# A nanobody on the helical face of a phage tail assembly chaperone

The surface this nanobody covered on the phage tail assembly chaperone TAC was mostly helical, with hydrophobic side chains set among polar and charged ones and a short loop along one edge. All statements about binding were inferred from computed structures, and nothing was measured.

Target: MSSIDFNLREKKYLTITLNNEKKTTIMVLSPSKKVMNKLVRIKDLIGNESKDISEDEQINLLYETCSIVMSRNKGGITIEKELLEEIFDIDDVQFFLNKYMEFVGSRIKGKN

Starting nanobody: EVQLVESGGGLVQAGGSLRLSCVASGIFFVPLHEAWYRQPPGNERDWVATILLTSPKYADSVKGRFTVSRDNAKNTLYLQMNSLEPEDTATYYCWDRGENIWGQGTLVTVSS

Here is the predicted structure of the unmutated complex.
């Protein structure tokens, strides 16, 4: 009898260390299809003047997305949006999301 | 590695208009906090405009004449320059604050 345990599959992750007092370190996994779809939709909404979404709503959505992405990690640790609102400025948000997308894109090398 | 490439510069008569583009290339997803700077011949690099999400700010010398905008789906930052004056002659650079990267510049020459 054979079995497959998807938890044992070799997976790549992005290791990050947060700038909170504990210096929380997590190994963030690649996005599920559901998370990836959210990332694509947020890119369309953020920074587009023709969308009826306020700047405050855009900022809130960005922090929420960082929380969702980071909370998909090897240790199963929830990274609360409120924590990120306390420790990240908007440049940290952009830096994380860009590095995460670089990590995702490196798994699909040769995208030209 | 993300790279920024400016284009759209050229020679234009006073009173004319130009639209500059700054395209992010490579694996990249969400530019949130970006700016335009310019360097007049023989001078230091001066701030022109900043955009955070959809909220622009402008130097007094260009307010009302220049408009910054972004199309995040195309990873492109724009600078619409109207009512150009000879004093606007400079090499124009885009800067992404989140990644702290600069483009190579595009030359704008305004003749009287």
């Amino acid at each position: 009898m054979s079995s497959i345990d998807f938890n044992l599959r070799e997976k790549k992750y992005l290791t990050i260390t947060l700038n909170n007092e504990k210096k929380t370190t997590i190994m963030v996994l690649s996005p599920s299809k559901k998370v990836m779809n959210k990332l694509v939709r947020i890119k369309d909404l953020i920074g587009n003047e023709s969308k009826d979404i306020s700047e405050d709503e855009q900022i809130n959505l960005l922090y929420e997305t960082c929380s969702i992405v980071m909370s998909r990690n090897k240790g199963g640790i929830t990274i609360e949006k409120e924590l990120l609102e306390e420790i990240f400025d908007i440049d940290d948000v952009q830096f994380f999301l860009n590095k995460y997308m670089e990590f995702v894109g490196s798994r699909i090398k040769g995208k030209n | 590695e993300v790279q920024l490439v400016e284009s759209g510069g050229g020679l234009v008569q006073a009173g004319g208009s130009l639209r500059l583009s700054c395209v992010a290339s490579g694996i990249f997803f969400v530019p949130l906090h970006e700016a335009w700077y310019r360097q007049p011949p023989g001078n230091e690099r001066d701030w022109v405009a900043t955009i955070l999400l959809t909220s622009p700010k402008y130097a007094d010398s260009v307010k009302g004449r220049f408009t910054v905008s972004r199309d995040n789906a195309k990873n492109t930052l724009y600078l619409q320059m109207n009512s150009l004056e000879p004093e606007d002659t400079a090499t124009y650079y885009c800067w992404d604050r989140g990644e702290n990267i600069w483009g190579q510049g595009t030359l704008v020459t305004v003749s009287s």

Numbering is sequential along each chain rather than by an antibody scheme. Each candidate carried swaps in the binder and was compared with the reference, the best design up to that point.

## The edges of the site

The I27R+T54L+E99K variant was predicted to bind far less strongly than the starting design. Binder I27 had rested on target G105, T54 had lain against target G47, and E99 had hydrogen-bonded to target N98. The candidate could not be placed reliably on the target, so neither its contacts nor the responsible swap could be identified.

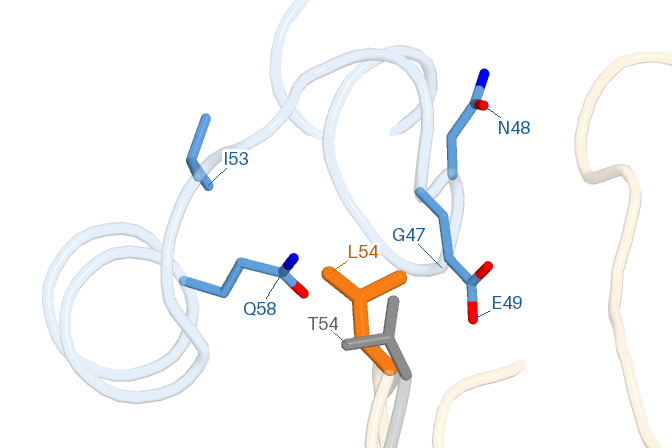
T54L near target G47, N48 and E49, with the old side chain gray, the new one orange and target residues blue. These views use one predicted model apiece and draw its polar contacts as dashes; the text follows the consensus of the predictions, so the two can differ.

With F29V+S55T+G98A, predicted affinity matched the reference. Valine kept the backbone hydrogen bond to target K43 but lost the phenylalanine's packing on target N98. Threonine preserved the serine's hydrogen bond to target E55, while alanine filled in against target D91 and Q94. Small gains and losses may have cancelled.

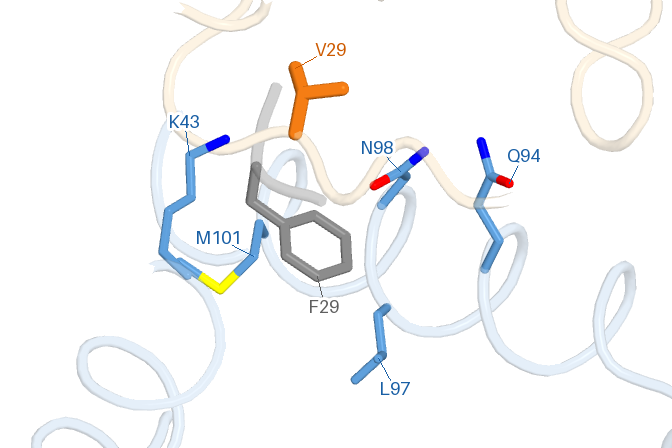
F29V beside target K43, L97, N98 and M101.

T54R+G98A+E99L was predicted to bind more tightly and became the reference. Where threonine had only lain against target G47, arginine reached the backbone of target L45, N48 and K51 and packed on E49 and Q58. Its guanidinium group suits the exposed carbonyls where a helix runs into a loop. Binder A98 again met target D91 and Q94, and L99 traded a hydrogen bond for packing on target F95 and N98. Since G98A had appeared in a neutral candidate, the other swaps were likelier contributors, though neither was isolated.

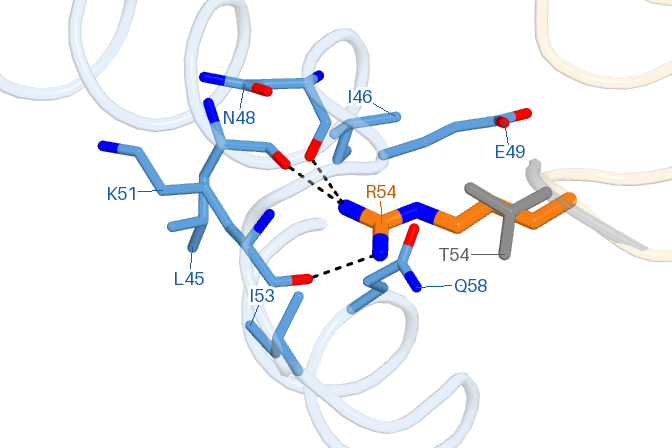
T54R among target L45, N48, E49, K51 and Q58.

## Around target Q94 and the loop

The L32S+D96T variant was expected to bind about equally well. Serine gave up the leucine's packing on target L62, I90 and Q94 but added a hydrogen bond to Q94, while threonine lost the one the aspartate had made. That exchange of partners may have softened the cost.

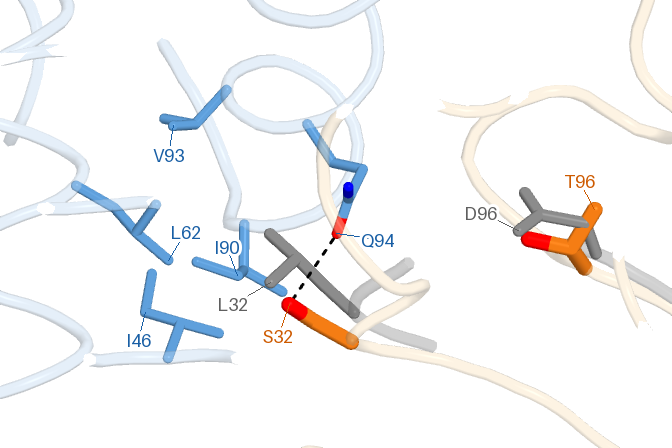
L32S+D96T near target L62, I90 and Q94.

The model suggested that F29G+R54L lowered affinity. In the reference, binder F29 lay in a pocket formed by target L39, K43, L97, N98 and M101, which glycine left almost empty. Leucine at 54 packed along target G47, N48 and E49 but could not donate the arginine's hydrogen bonds. Either loss could have been responsible.

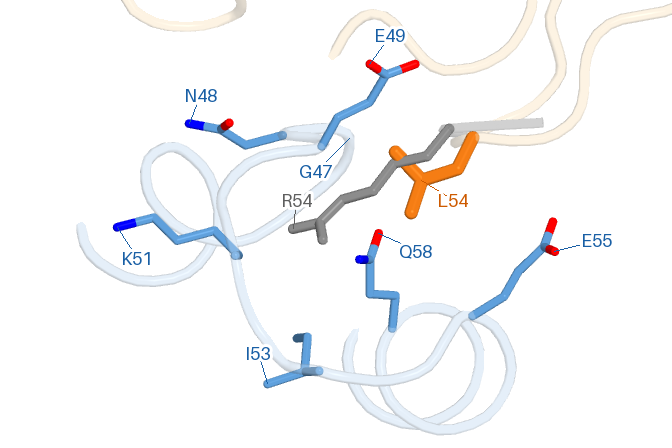
R54L alongside target G47, N48 and E49.

The H33N variant was modelled as binding about as strongly as the reference. Asparagine lost the histidine's hydrogen bond to target D91 and kept the backbone bond to target Q94, suggesting that the side-chain bond was dispensable.

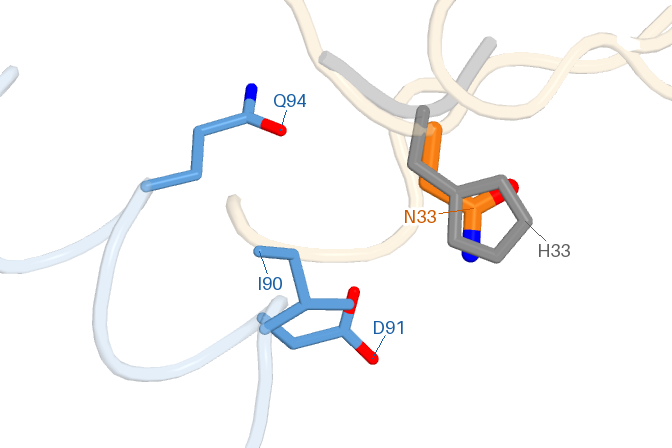
H33N near target I90, D91 and Q94.

## CDR1 and CDR2 against the helices

For I27R+V30L+A98H, computed affinity fell sharply. Arginine abandoned the isoleucine's seat on target M101, E102 and G105. Leucine at 30 extended the valine's packing from target I46 to K43, and histidine at 98 shifted from target D91 toward F95. Binder residues 32 and 33 lost their hydrogen bonds to the target. I27R had now featured in both large setbacks, which made it suspect without proving the case.

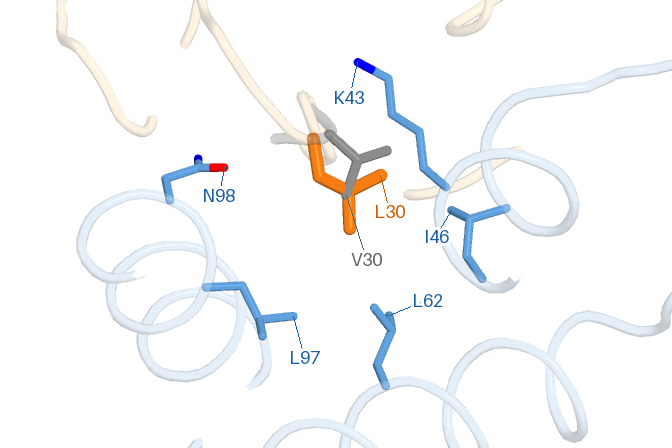
V30L near target K43, I46 and N98.

F29D+H33T+L52Y was expected to bind less tightly than the reference. Aspartate only grazed the phenylalanine's pocket, a largely hydrophobic place that would ill suit a carboxylate. Threonine lost the histidine's hydrogen bonds to target D91 and Q94, and tyrosine lay on target E55 instead of I90, the leucine's partner.

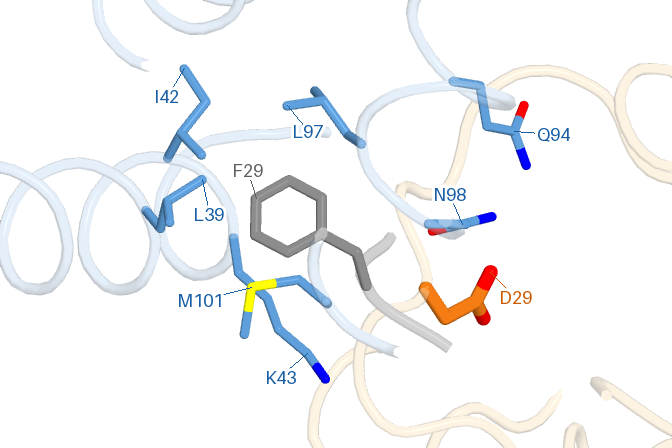
F29D at target L39, K43, L97, N98 and M101.

The L53E variant was predicted to bind the target worse. Leucine had packed on target I46 and I59, whereas glutamate lay against target E55 and Q58, and neighbouring binder R54 lost part of its hold on the target backbone. Exchanging hydrophobic contact for an acid next to another acid plausibly explained the drop.

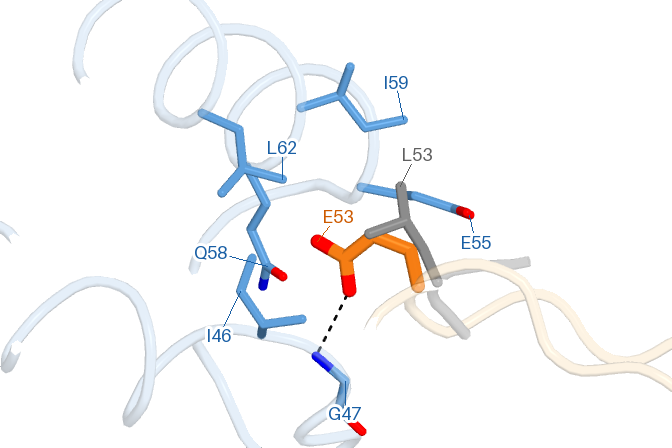
L53E among target I46, E55, Q58 and I59.

The model left affinity where it was for F29L. Leucine made only glancing contact in the pocket, but binder F28 picked up packing on target L39 and a backbone hydrogen bond to target N98. The neighbour may have compensated for the missing ring.

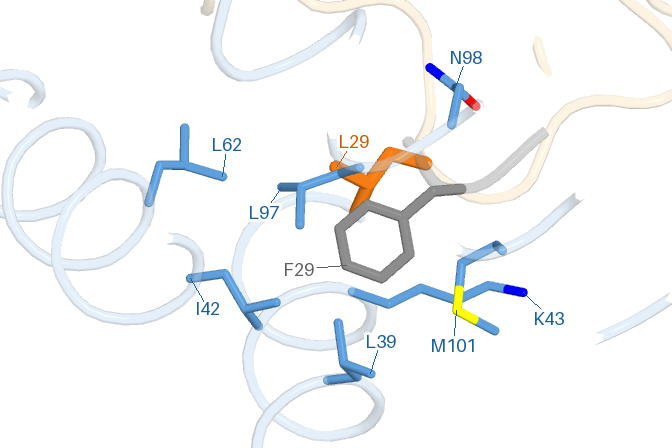
F29L near target L39, K43, L97 and N98.

S55I was expected to bind about as strongly as the reference too. Isoleucine replaced the serine's hydrogen bond to target E55 with simple packing, so a hydroxyl seemed optional here.

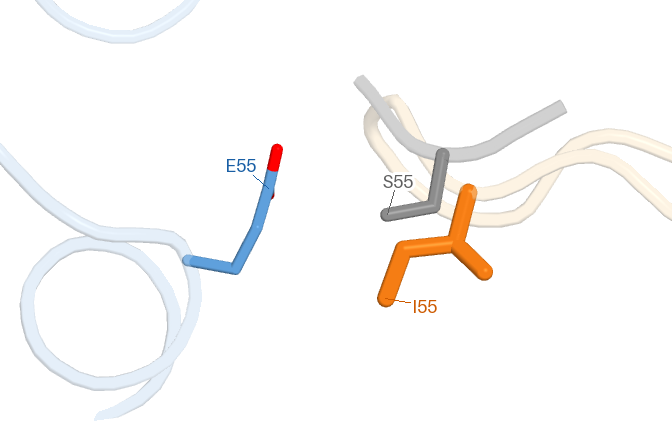
S55I next to target E55.

## The CDR1 loop and its neighbours

With V30L+P56T, predicted affinity increased, and both swaps were carried into the new reference. Leucine covered target K43 as well as I46, presumably using the lysine's aliphatic stem as a packing surface. Neither proline nor threonine at 56 held a steady contact, although removing a proline could have altered CDR2 indirectly. V30L offered the more visible explanation, and was evidently not harmful in itself despite its earlier company.

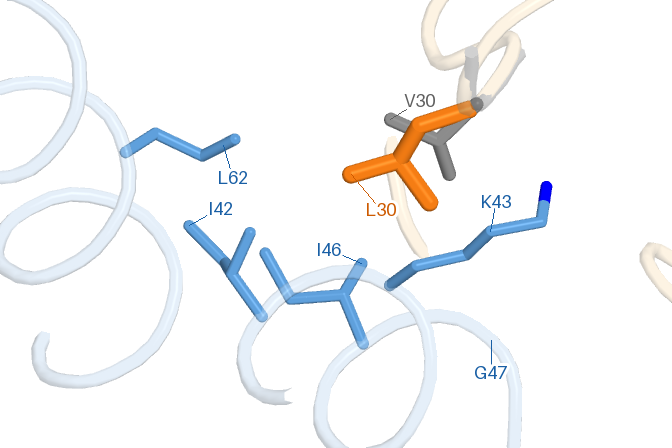
V30L against target K43 and I46.

L30M+A98V was predicted to bind less tightly than this reference. Methionine kept target K43 but exchanged I46 for L97, and valine added target F95 to the alanine's contacts. Meanwhile binder I27 lost its packing on target M101 and E102 and its backbone bond to N98. The larger side chains may have displaced CDR1 at a net cost.

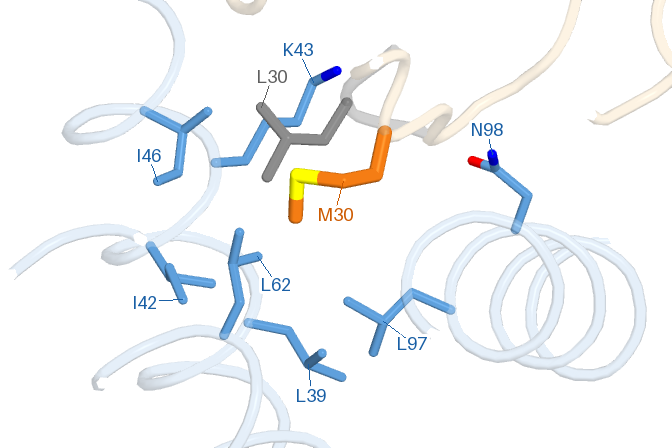
L30M near target K43, I46, L97 and N98.

F29V, this time alone, was expected to bind worse. Valine made a backbone hydrogen bond to target K43 but lacked the ring's packing on target L39, K43, L97 and M101. Binder F28 moved onto target K43 and M101, while I27 again lost its hold. The earlier neutral result had come with other swaps and in the starting design, where the ring had less packing to lose.

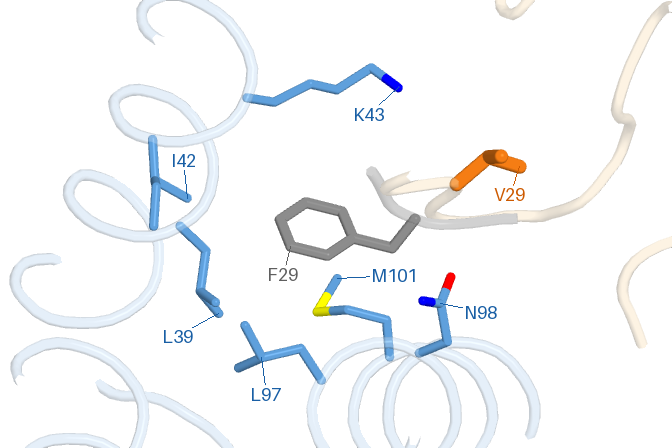
F29V at target L39, K43, L97 and M101.

The model suggested that L30G+L53F left affinity far lower. Glycine removed the packing on target K43 and I46, and binder L32 slipped off target L62. Phenylalanine at 53 kept the leucine's contacts with target E55 and I59 and added Q58. The stripped, more flexible CDR1 looked the likelier cause, though the ring could also have fitted poorly.

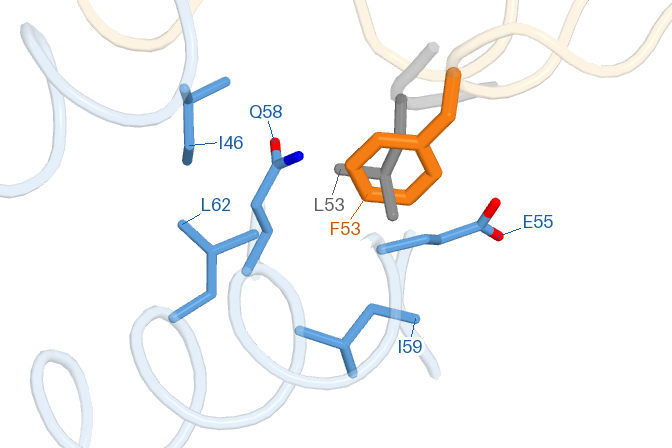
L53F near target E55, Q58 and I59.

## Across the three CDRs

The F29T+R54N+L99Y variant was predicted to bind far less strongly. Threonine did not fill the phenylalanine's pocket, and asparagine hydrogen-bonded to target Q58 but no longer reached the loop backbone. Tyrosine gained a hydrogen bond to target E102 while giving up the leucine's packing on target F95. The new polar contacts apparently could not repay losses spread over all three CDRs.

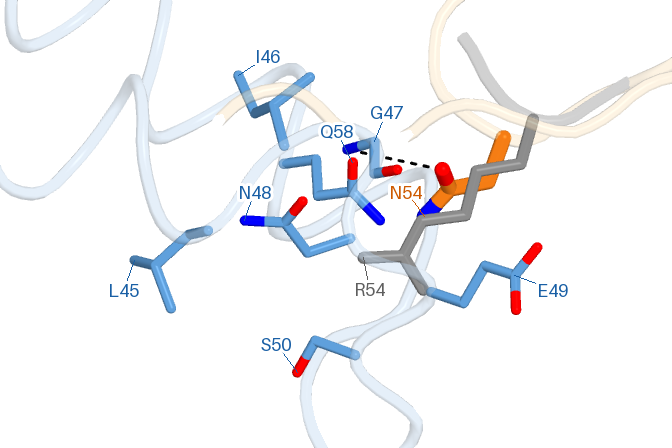
R54N near target N48, E49 and Q58.

With P31M, computed affinity rose, and this candidate became the reference. Methionine, like proline, only brushed target Q94, so direct contact did not explain the gain. Next to it, binder L30 gained backbone hydrogen bonds to target Q94 and N98, and F29 added packing on N98, although I27 lost its backbone bond there. Releasing the proline's constraint plausibly let CDR1 settle closer against the helix.

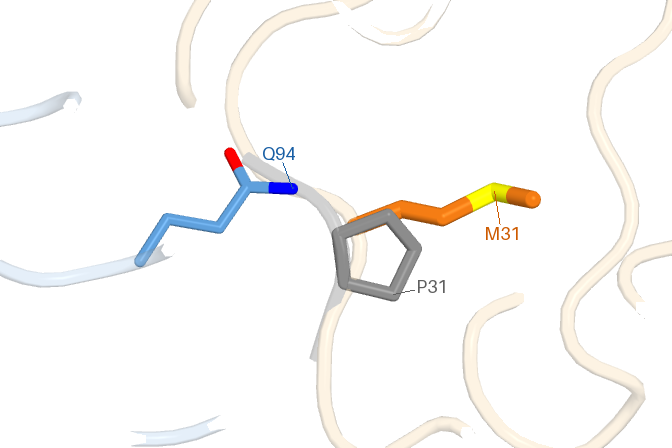
P31M beside target Q94.

F29S+R54T+L99E was expected to bind less tightly than the reference. Serine vacated the pocket, keeping only a backbone bond to target K43, and threonine hydrogen-bonded to target E55 in place of the arginine's bonds to the loop. Glutamate retained packing on target F95 and formed a salt bridge with target K99, but sat close to the like charge of target E102. Binder L30 also came off target K43 and I46.

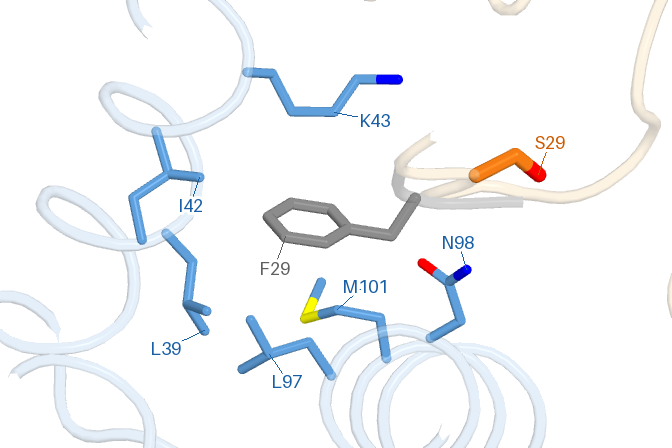
F29S at target L39, I42, K43, L97, N98 and M101.

## The whole interface

The best design overall was the P31M candidate, which differed from the start by V30L+P31M+T54R+P56T+G98A+E99L. It was predicted to bind far better than the starting nanobody, with a confidently modelled interface.

Final nanobody: EVQLVESGGGLVQAGGSLRLSCVASGIFFLMLHEAWYRQPPGNERDWVATILLRSTKYADSVKGRFTVSRDNAKNTLYLQMNSLEPEDTATYYCWDRALNIWGQGTLVTVSS

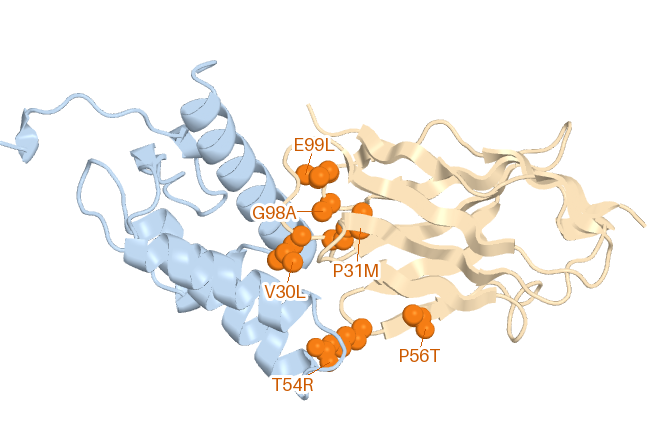
The final complex, with the target pale blue, the binder pale orange and the side chains that differ from the start as orange spheres.

The predictions favored a binder that laid hydrophobic CDR1 side chains into the helical face while its backbone hydrogen-bonded to target K43, Q94 and N98. That meant phenylalanine at binder 29 in the pocket of target L39, I42, L97 and M101, leucine at 30 over target K43 and I46, and methionine rather than proline at 31. Isoleucine at 27 covered target M101, E102 and G105. In CDR2 they favored leucine at 53 against target I59 and arginine at 54 reaching the backbone of target N48 and K51. In CDR3, alanine at 98 and leucine at 99 covered target D91, Q94 and F95, beside the salt bridge from binder R97 to target D91. Support for positions 27, 30, 54, 98 and 99 came only from combined swaps.

Binder positions 33 and 55 tolerated change, as did 32 and 96 together, and leucine could stand in at 29 in an earlier reference. The clearest things to avoid were an acid at 53 and valine at 29 in the refined CDR1. Tiny or polar residues at 29, glycine at 30, arginine at 27 and shorter replacements for R54 appeared only in candidates predicted to bind worse.